# Design review: a nanobody against a PIN domain-containing protein

The binder, a nanobody, covers a mostly helical surface on a PIN domain-containing protein from Gammaproteobacteria, where nonpolar side chains lie alongside charged ones. All structures and binding effects described here are computed, and none is an experimental measurement.

Target sequence: MIHFDTNALIALPHWARAGHPLVKRVVQGEAAAVCAAVWYEYLLGPLADGESELAHAFLSGRVEPMLEEDAVLGAELFNAAGRRRTLRTDALIAAAAIRAGADFVTLNVTDFQPFVVHGLRLVPASLA

Starting nanobody: QVQLQESGGGLVQAGGSLRLSCAASGSISKDLGMGWYRQAPGKQREFVAISLEDGAIYAGSVKGRFTISRDNAKNTVYLQMNSLEPEDTAVYYCNVLVDGRDYWGQGTQVTVSA

Folding the sequences together gives this model.
Amino acid sequence: MIHFDTNALIALPHWARAGHPLVKRVVQGEAAAVCAAVWYEYLLGPLADGESELAHAFLSGRVEPMLEEDAVLGAELFNAAGRRRTLRTDALIAAAAIRAGADFVTLNVTDFQPFVVHGLRLVPASLA
Amino acid sequence: QVQLQESGGGLVQAGGSLRLSCAASGSISKDLGMGWYRQAPGKQREFVAISLEDGAIYAGSVKGRFTISRDNAKNTVYLQMNSLEPEDTAVYYCNVLVDGRDYWGQGTQVTVSA
């Protein structure tokens, strides 16, 4: 299972055309998803024509609902990371990824690094 | 430098089929995605399908009706379009990304009459 952050979804059209290793994993059958908070941020746009259709097809429509337990863990993550206002949404996104047991893909590793000690599995987004 | 040439467009009745071809000049790595986009009159370009080495991604509106395939020996990508609907009427463009740069064909017109 792979969960994507908003900035990774924004990069997806380029990754797909470039043959990115994570795109190949998903096309070969690995499940890919986002939580609803990520999908919301993504749709705020602006988006180029066809971007949201490609992203939705890539995910096979897996936009996961936010649950009460995500709010509980997200608050714990936020508080443990020093209560920085810029991490409010990131903590909730991280909580959903931890609940899913997913590899988590983001271009903003620095903001998610504090959550690794609490079970977040970060995967590099670089083309290798 | 990459040049893309689409062919196979035309006029077809609803429910019919067409096969589009896109030939690329030079050698294109099989790891690179080659794909199809389309643009209907008065609308912005939209995603249709991308072929990768071991699979494909399809827009929801065409999944199950369209099939993308690739012949690496010919540097050609194909789009088999079945069960065509009037809403599929558009100019269809081939695309590839090489060295960080997008290359687009000139497009081929597909017209689906009711």

Numbering is sequential along each chain, with no antibody scheme applied. In the starting model, the binder's CDR2 rests L52 on target A16 and I57 on target V27, A57 and F58. Its CDR1 and CDR3 meet at target R17, while its framework residue F47 covers target G50, E53 and L54. Each trial mutates the binder and is compared with the parent sequence, the best design up to that point.

## Trial 1: L52E

For the L52E variant, predicted affinity declines sharply. The parent's CDR2 leucine lies against target A16, whereas the variant cannot be placed reliably on the target. A carboxylate probably pays too much to shed its water beside a nonpolar methyl group.

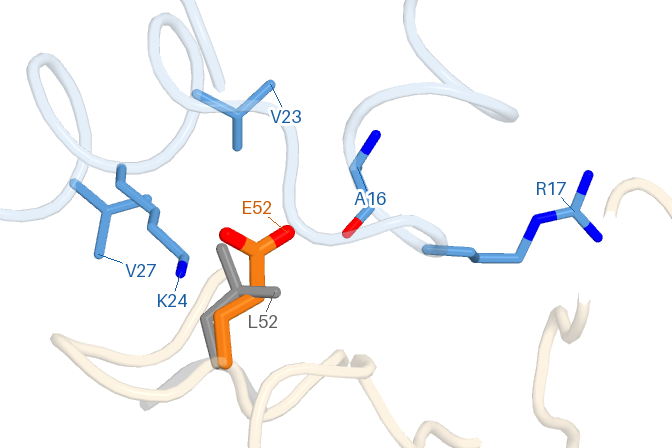
L52E overlaid on the parent's pose near target A16, with the old side chain gray, the new one orange and target residues blue. Dashes in these pictures mark polar contacts in a single prediction; the description keeps to bonds found in a majority of the models.

## Trial 2: G33I and L97F

The G33I/L97F variant is expected to bind far less avidly than the parent sequence. In the parent, G33 in CDR1 forms a backbone-to-backbone hydrogen bond with target R17, and L97 in CDR3 leans on target H14 and R17. No dependable pose emerges, and this trial alone cannot apportion the loss.

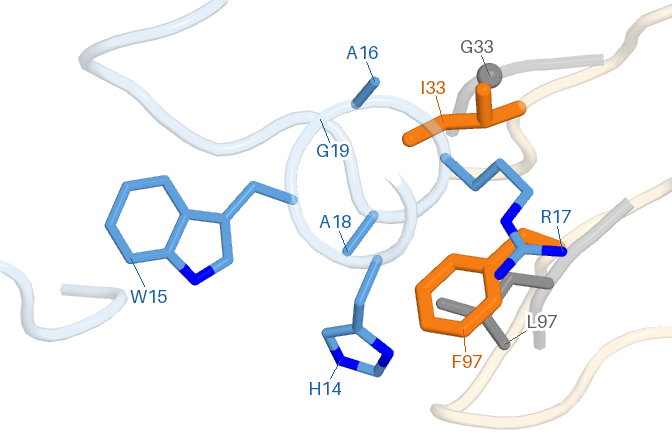
G33I and L97F on the parent's pose, near target H14, A16 and R17.

## Trial 3: L52D and A59F

Set against the parent sequence, the L52D/A59F variant shows much inferior predicted binding. Both sites are in CDR2, where L52 contacts target A16 and A59 only grazes target A57. The new pose is uncertain. A second acid at binder position 52 supports the idea that charge is unwelcome there, although A59F may contribute.

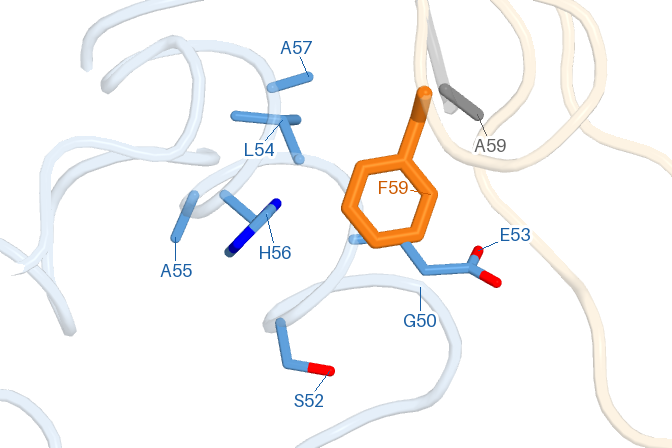
A59F on the parent's pose, near target E53, H56 and A57.

## Trial 4: D31L

D31L is predicted to be roughly affinity-neutral. The CDR1 aspartate skims target A18, G19 and K24, while the leucine makes no lasting contact, suggesting a peripheral position. Binder D54 gains a contact with target K24 without evident benefit, and the parent sequence stays.

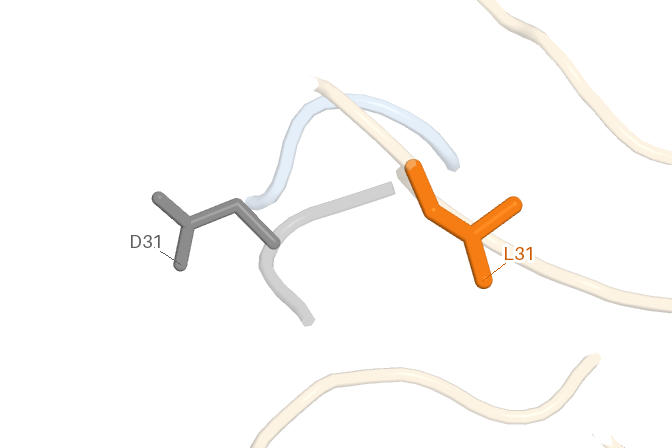
D31L with the parent overlaid on the new pose and no target residue close enough to draw.

## Trial 5: I57W

With I57W, modelled affinity falls steeply. The CDR2 isoleucine fits against target V27, A57 and F58, but the tryptophan variant has no trustworthy pose. Both side chains are hydrophobic, so the indole's size or shape is the likely problem.

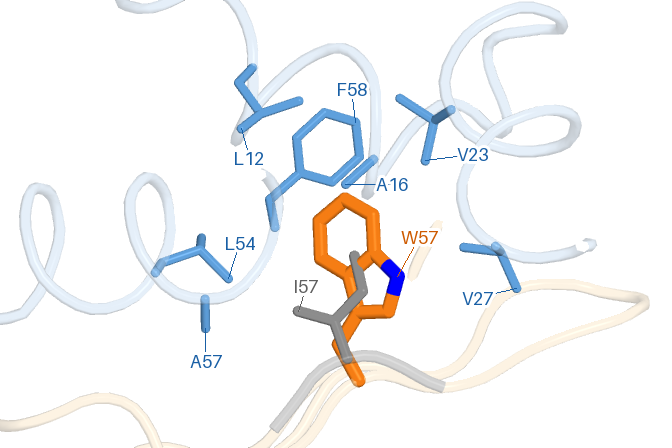
I57W among target V27, L54, A57 and F58.

## Trial 6: E53L and L97I

For the E53L/L97I variant, computed affinity declines. Binder E53 in CDR2 gives up the charge behind its salt bridge to target K24, and L97I moves a side-chain branch point beside target H14 and R17. Either could matter, and the variant's placement is too doubtful to tell.

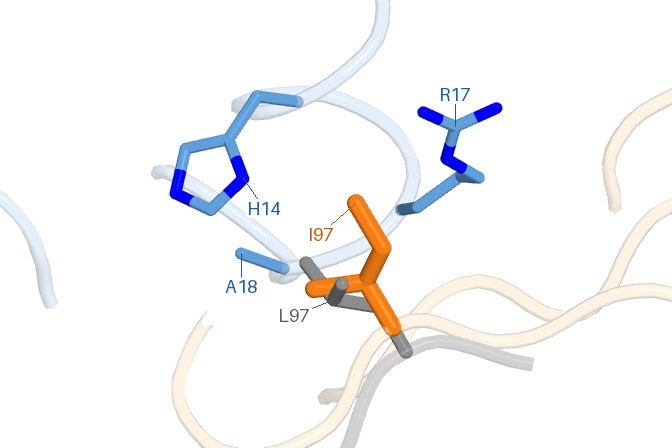
L97I beside target H14, R17 and A18.

## Trial 7: D31Y and I57F

The D31Y/I57F variant is predicted to bind less avidly than the parent sequence. Its pose is unresolved. Because binder D31 makes only marginal contact, suspicion falls on I57F, whose flat ring may suit target V27, A57 and F58 less well than a branched chain.

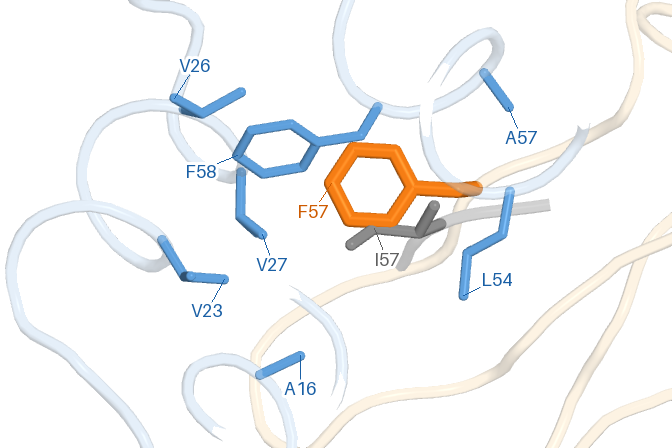
I57F among target V27, A57 and F58.

## Trial 8: I57T and A59V

Compared with the parent sequence, the I57T/A59V variant has far inferior modelled binding. Threonine offers the target's nonpolar patch a smaller, more polar side chain, and valine adds bulk where binder A59 brushes target A57. Lost hydrophobic packing is plausible, but there is no reliable structure to confirm it.

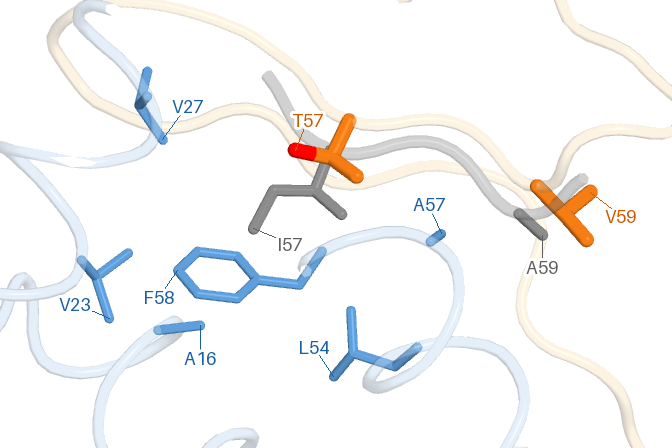
I57T and A59V near target V27, A57 and F58.

## Trial 9: G33L and Y58D

Together, G33L and Y58D are predicted to be affinity-reducing. Leucine replaces the glycine that hydrogen-bonds to the backbone of target R17, and aspartate brings charge to a CDR2 position lightly touching target A57. The variant finds no clear pose, leaving the cause open, and the starting design remains the parent sequence.

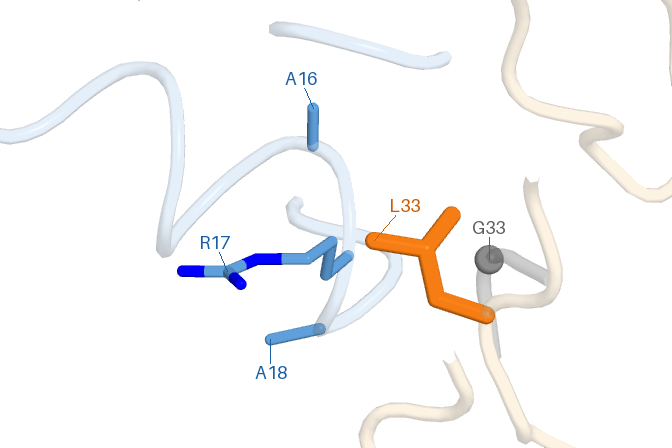
G33L on the parent's pose, beside target A16, R17 and A18.

## Trial 10: L97F

With L97F, predicted affinity rises. Phenylalanine keeps the contacts with target H14 and R17, and an aromatic face may suit histidine and arginine better than leucine does. The gain comes despite the loss of binder G33's hydrogen bond to target R17. It also suggests that the trouble in trial 2 lies with G33I or the combination. L97F is carried forward.

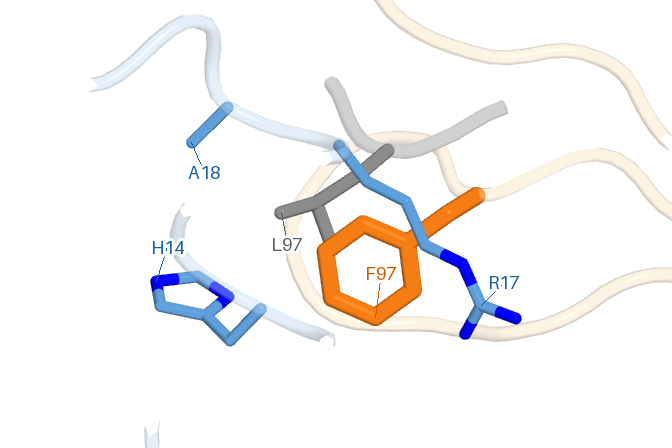
L97F beside target H14, R17 and A18.

## Trial 11: G33Y and Y58I

For the G33Y/Y58I variant, modelled affinity improves. Where binder G33 hardly reaches target R17, tyrosine lies against both target A16 and R17. Binder position 58 still only skims target A57, and a hydrogen bond from binder N95 to target R17 disappears. The added packing is the likelier source of the gain, though neither mutation is tested alone. Both join the parent sequence.

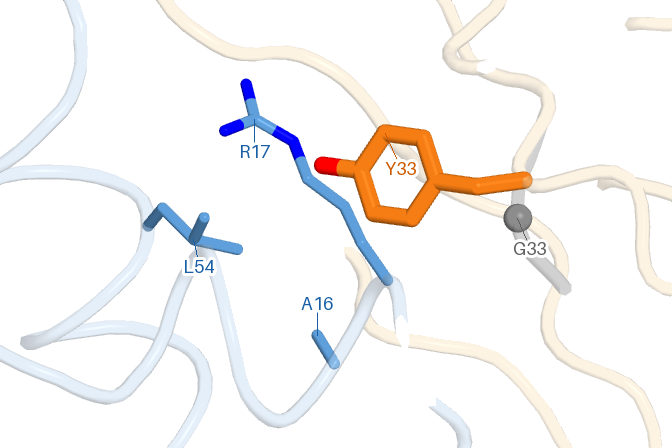
G33Y beside target A16, R17 and L54.

## Trial 12: L52E and D102E

The L52E/D102E variant is expected to bind much less avidly than the parent sequence. An acid again replaces the leucine on target A16, while D102E lengthens the CDR3 side chain that forms a salt bridge with target R17. The pose is unreliable. Given trial 1, L52E could explain the loss, so little is learned about D102E.

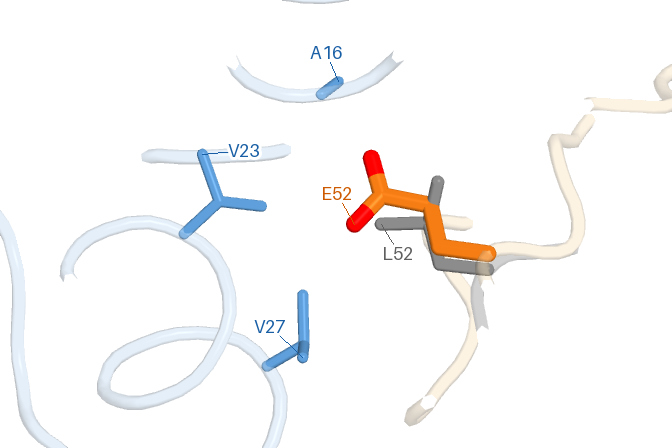
L52E on the parent's pose, near target A16, V23 and V27.

## Trial 13: I50L and D102L

Against the parent sequence, the I50L/D102L variant is computed to be a far inferior binder. I50L reshapes a CDR2 contact with target L54, and D102L removes the charge paired with target R17. Losing that salt bridge is a reasonable explanation, but with no credible pose the effects cannot be separated.

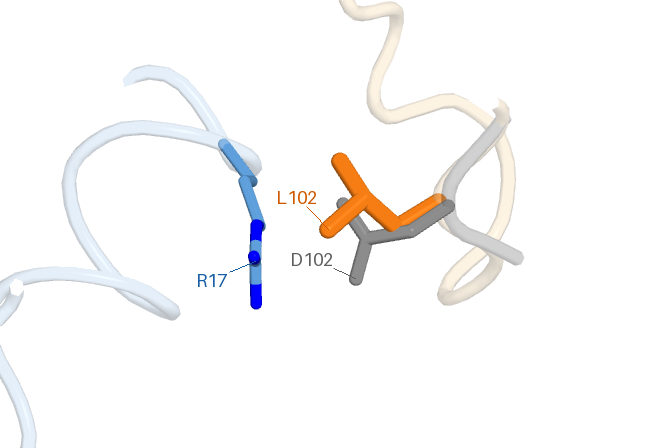
D102L on the parent's pose, beside target R17.

## Trial 14: Y33M and G55E

The Y33M/G55E pair is predicted to be strongly affinity-reducing. Flexible methionine replaces the ring on target A16 and R17, while glutamate replaces a CDR2 glycine just within reach of nonpolar target V27. Both could be costly, and the variant has no well-defined placement.

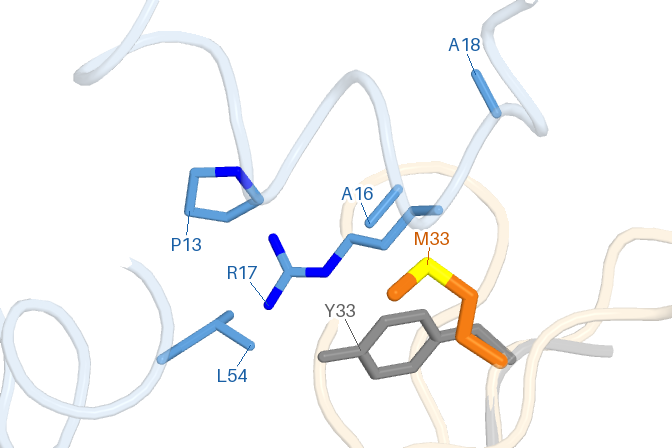
Y33M on the parent's pose, near target A16, R17 and L54.

## Trial 15: D31L and F97Y

With D31L and F97Y, computed affinity rises. Binder position 31 has no stable target contact before or after, and Y97 rests on target R17 as F97 does, so the contacts do not explain the gain. The neutral result of trial 4 points tentatively to F97Y, though in a different background. Both mutations are carried forward.

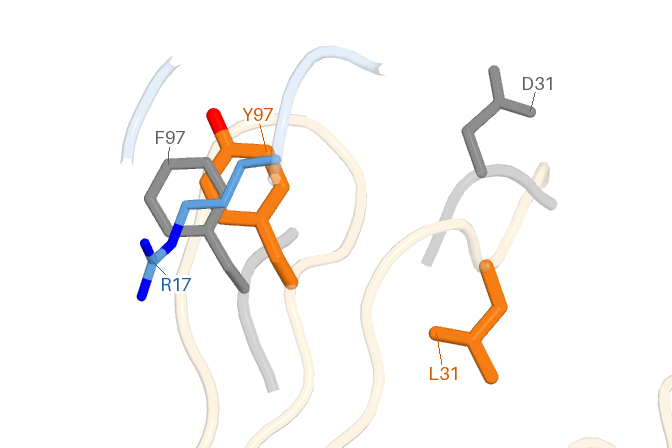
F97Y and D31L, shown with target R17.

## Trial 16: I57Y and I58L

For the I57Y/I58L variant, predicted affinity declines heavily. In the parent, I57 nestles against target V27, L54, A57 and F58, while I58 merely brushes target A57. No convincing pose remains. As with tryptophan and phenylalanine, a ring at binder position 57 probably fits poorly, although I58L is not ruled out.

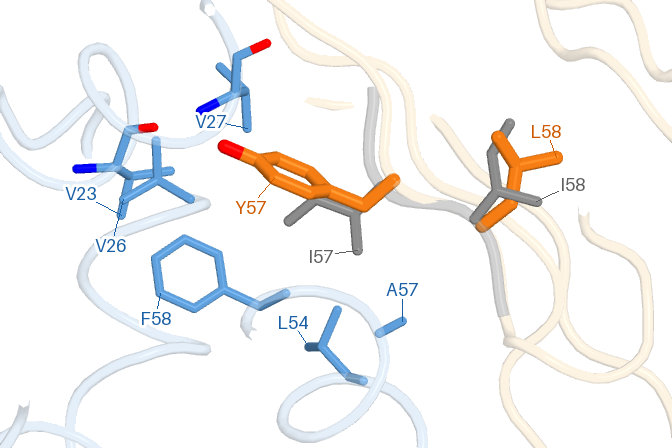
I57Y and I58L on the parent's pose, near target V27, L54, A57 and F58.

## Trial 17: Y33Q

The Y33Q variant is expected to bind far less avidly than the parent sequence. Glutamine makes only glancing contact with target A16 and R17, where tyrosine packs closely. This single mutation isolates the importance of binder Y33, whose broad ring probably covers surface that a slender polar chain cannot.

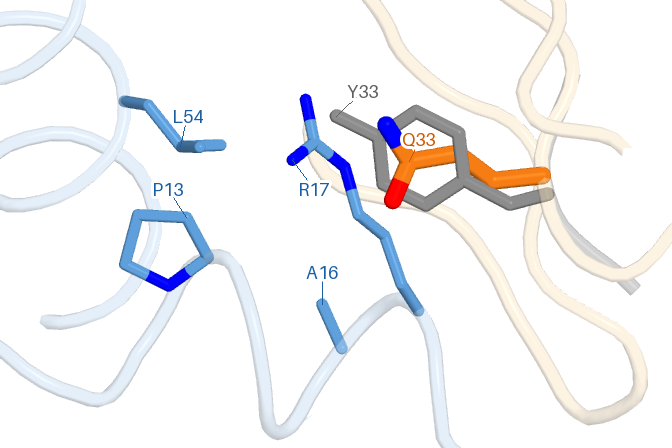
Y33Q near target P13, A16, R17 and L54.

## Trial 18: G55S

Set beside the parent sequence, the G55S variant has greatly inferior predicted binding. Binder G55 scarcely touches target V27, and the variant's pose is uncertain, so contacts explain little. CDR2 may need glycine's backbone freedom or small size here, which would also fit the result with G55E.

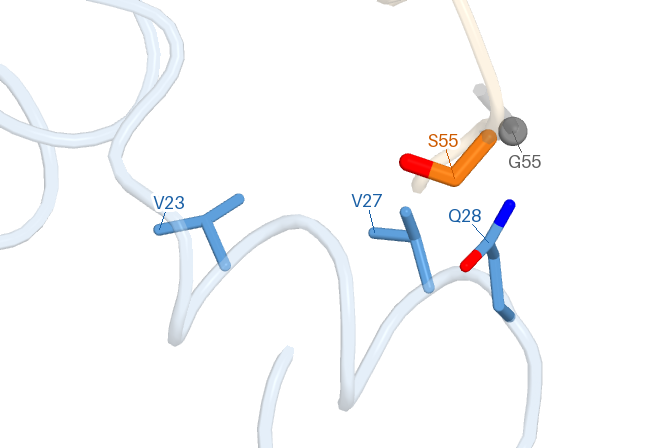
G55S on the parent's pose, near target V23, V27 and Q28.

## The best design and what the target wants

The best design comes from trial 15 and carries D31L, G33Y, Y58I and L97Y. It is predicted to bind far better than the starting nanobody, and its interface is modelled with confidence.

Final sequence: QVQLQESGGGLVQAGGSLRLSCAASGSISKLLYMGWYRQAPGKQREFVAISLEDGAIIAGSVKGRFTISRDNAKNTVYLQMNSLEPEDTAVYYCNVYVDGRDYWGQGTQVTVSA

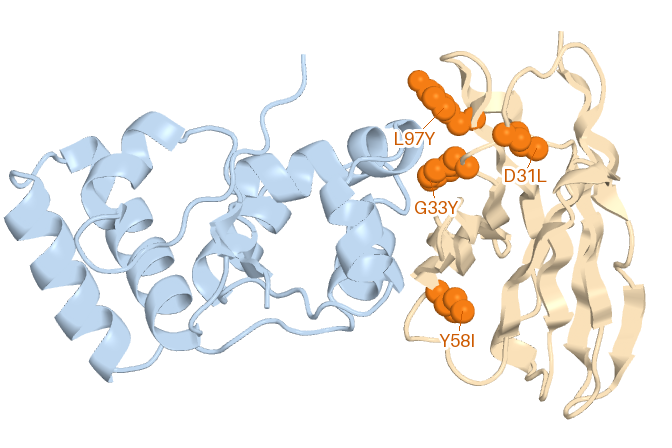
The whole final complex, with the target pale blue, the binder pale orange and side chains that differ from the start as orange spheres.

Around target R17, the predictions favor aromatic rings and a negative charge: tyrosine at binder position 33, tyrosine or phenylalanine at 97, and the D102 salt bridge, although D102 is never varied alone.

On the target's nonpolar surface, they favor branched aliphatic side chains in CDR2. Binder I50 meets target L54, binder L52 meets target A16, and binder I57 meets target V27, L54, A57 and F58. Binder position 31 appears to accept either aspartate or leucine.

Other modelled contacts are untested. Binder D54 lies on target K24 and Q28. In the binder's framework, F47 covers target G50, E53 and L54, Q44 touches target D49, and R45 shares a backbone hydrogen bond with target G50. Binder E46 remains close to the like-charged target E53.

The predictions argue against acids at binder position 52, aromatic rings or threonine at 57, glutamine at 33 and replacing the glycine at 55. Some of that evidence comes from paired mutations, so the firmest warnings concern those tried alone: L52E, I57W, Y33Q and G55S.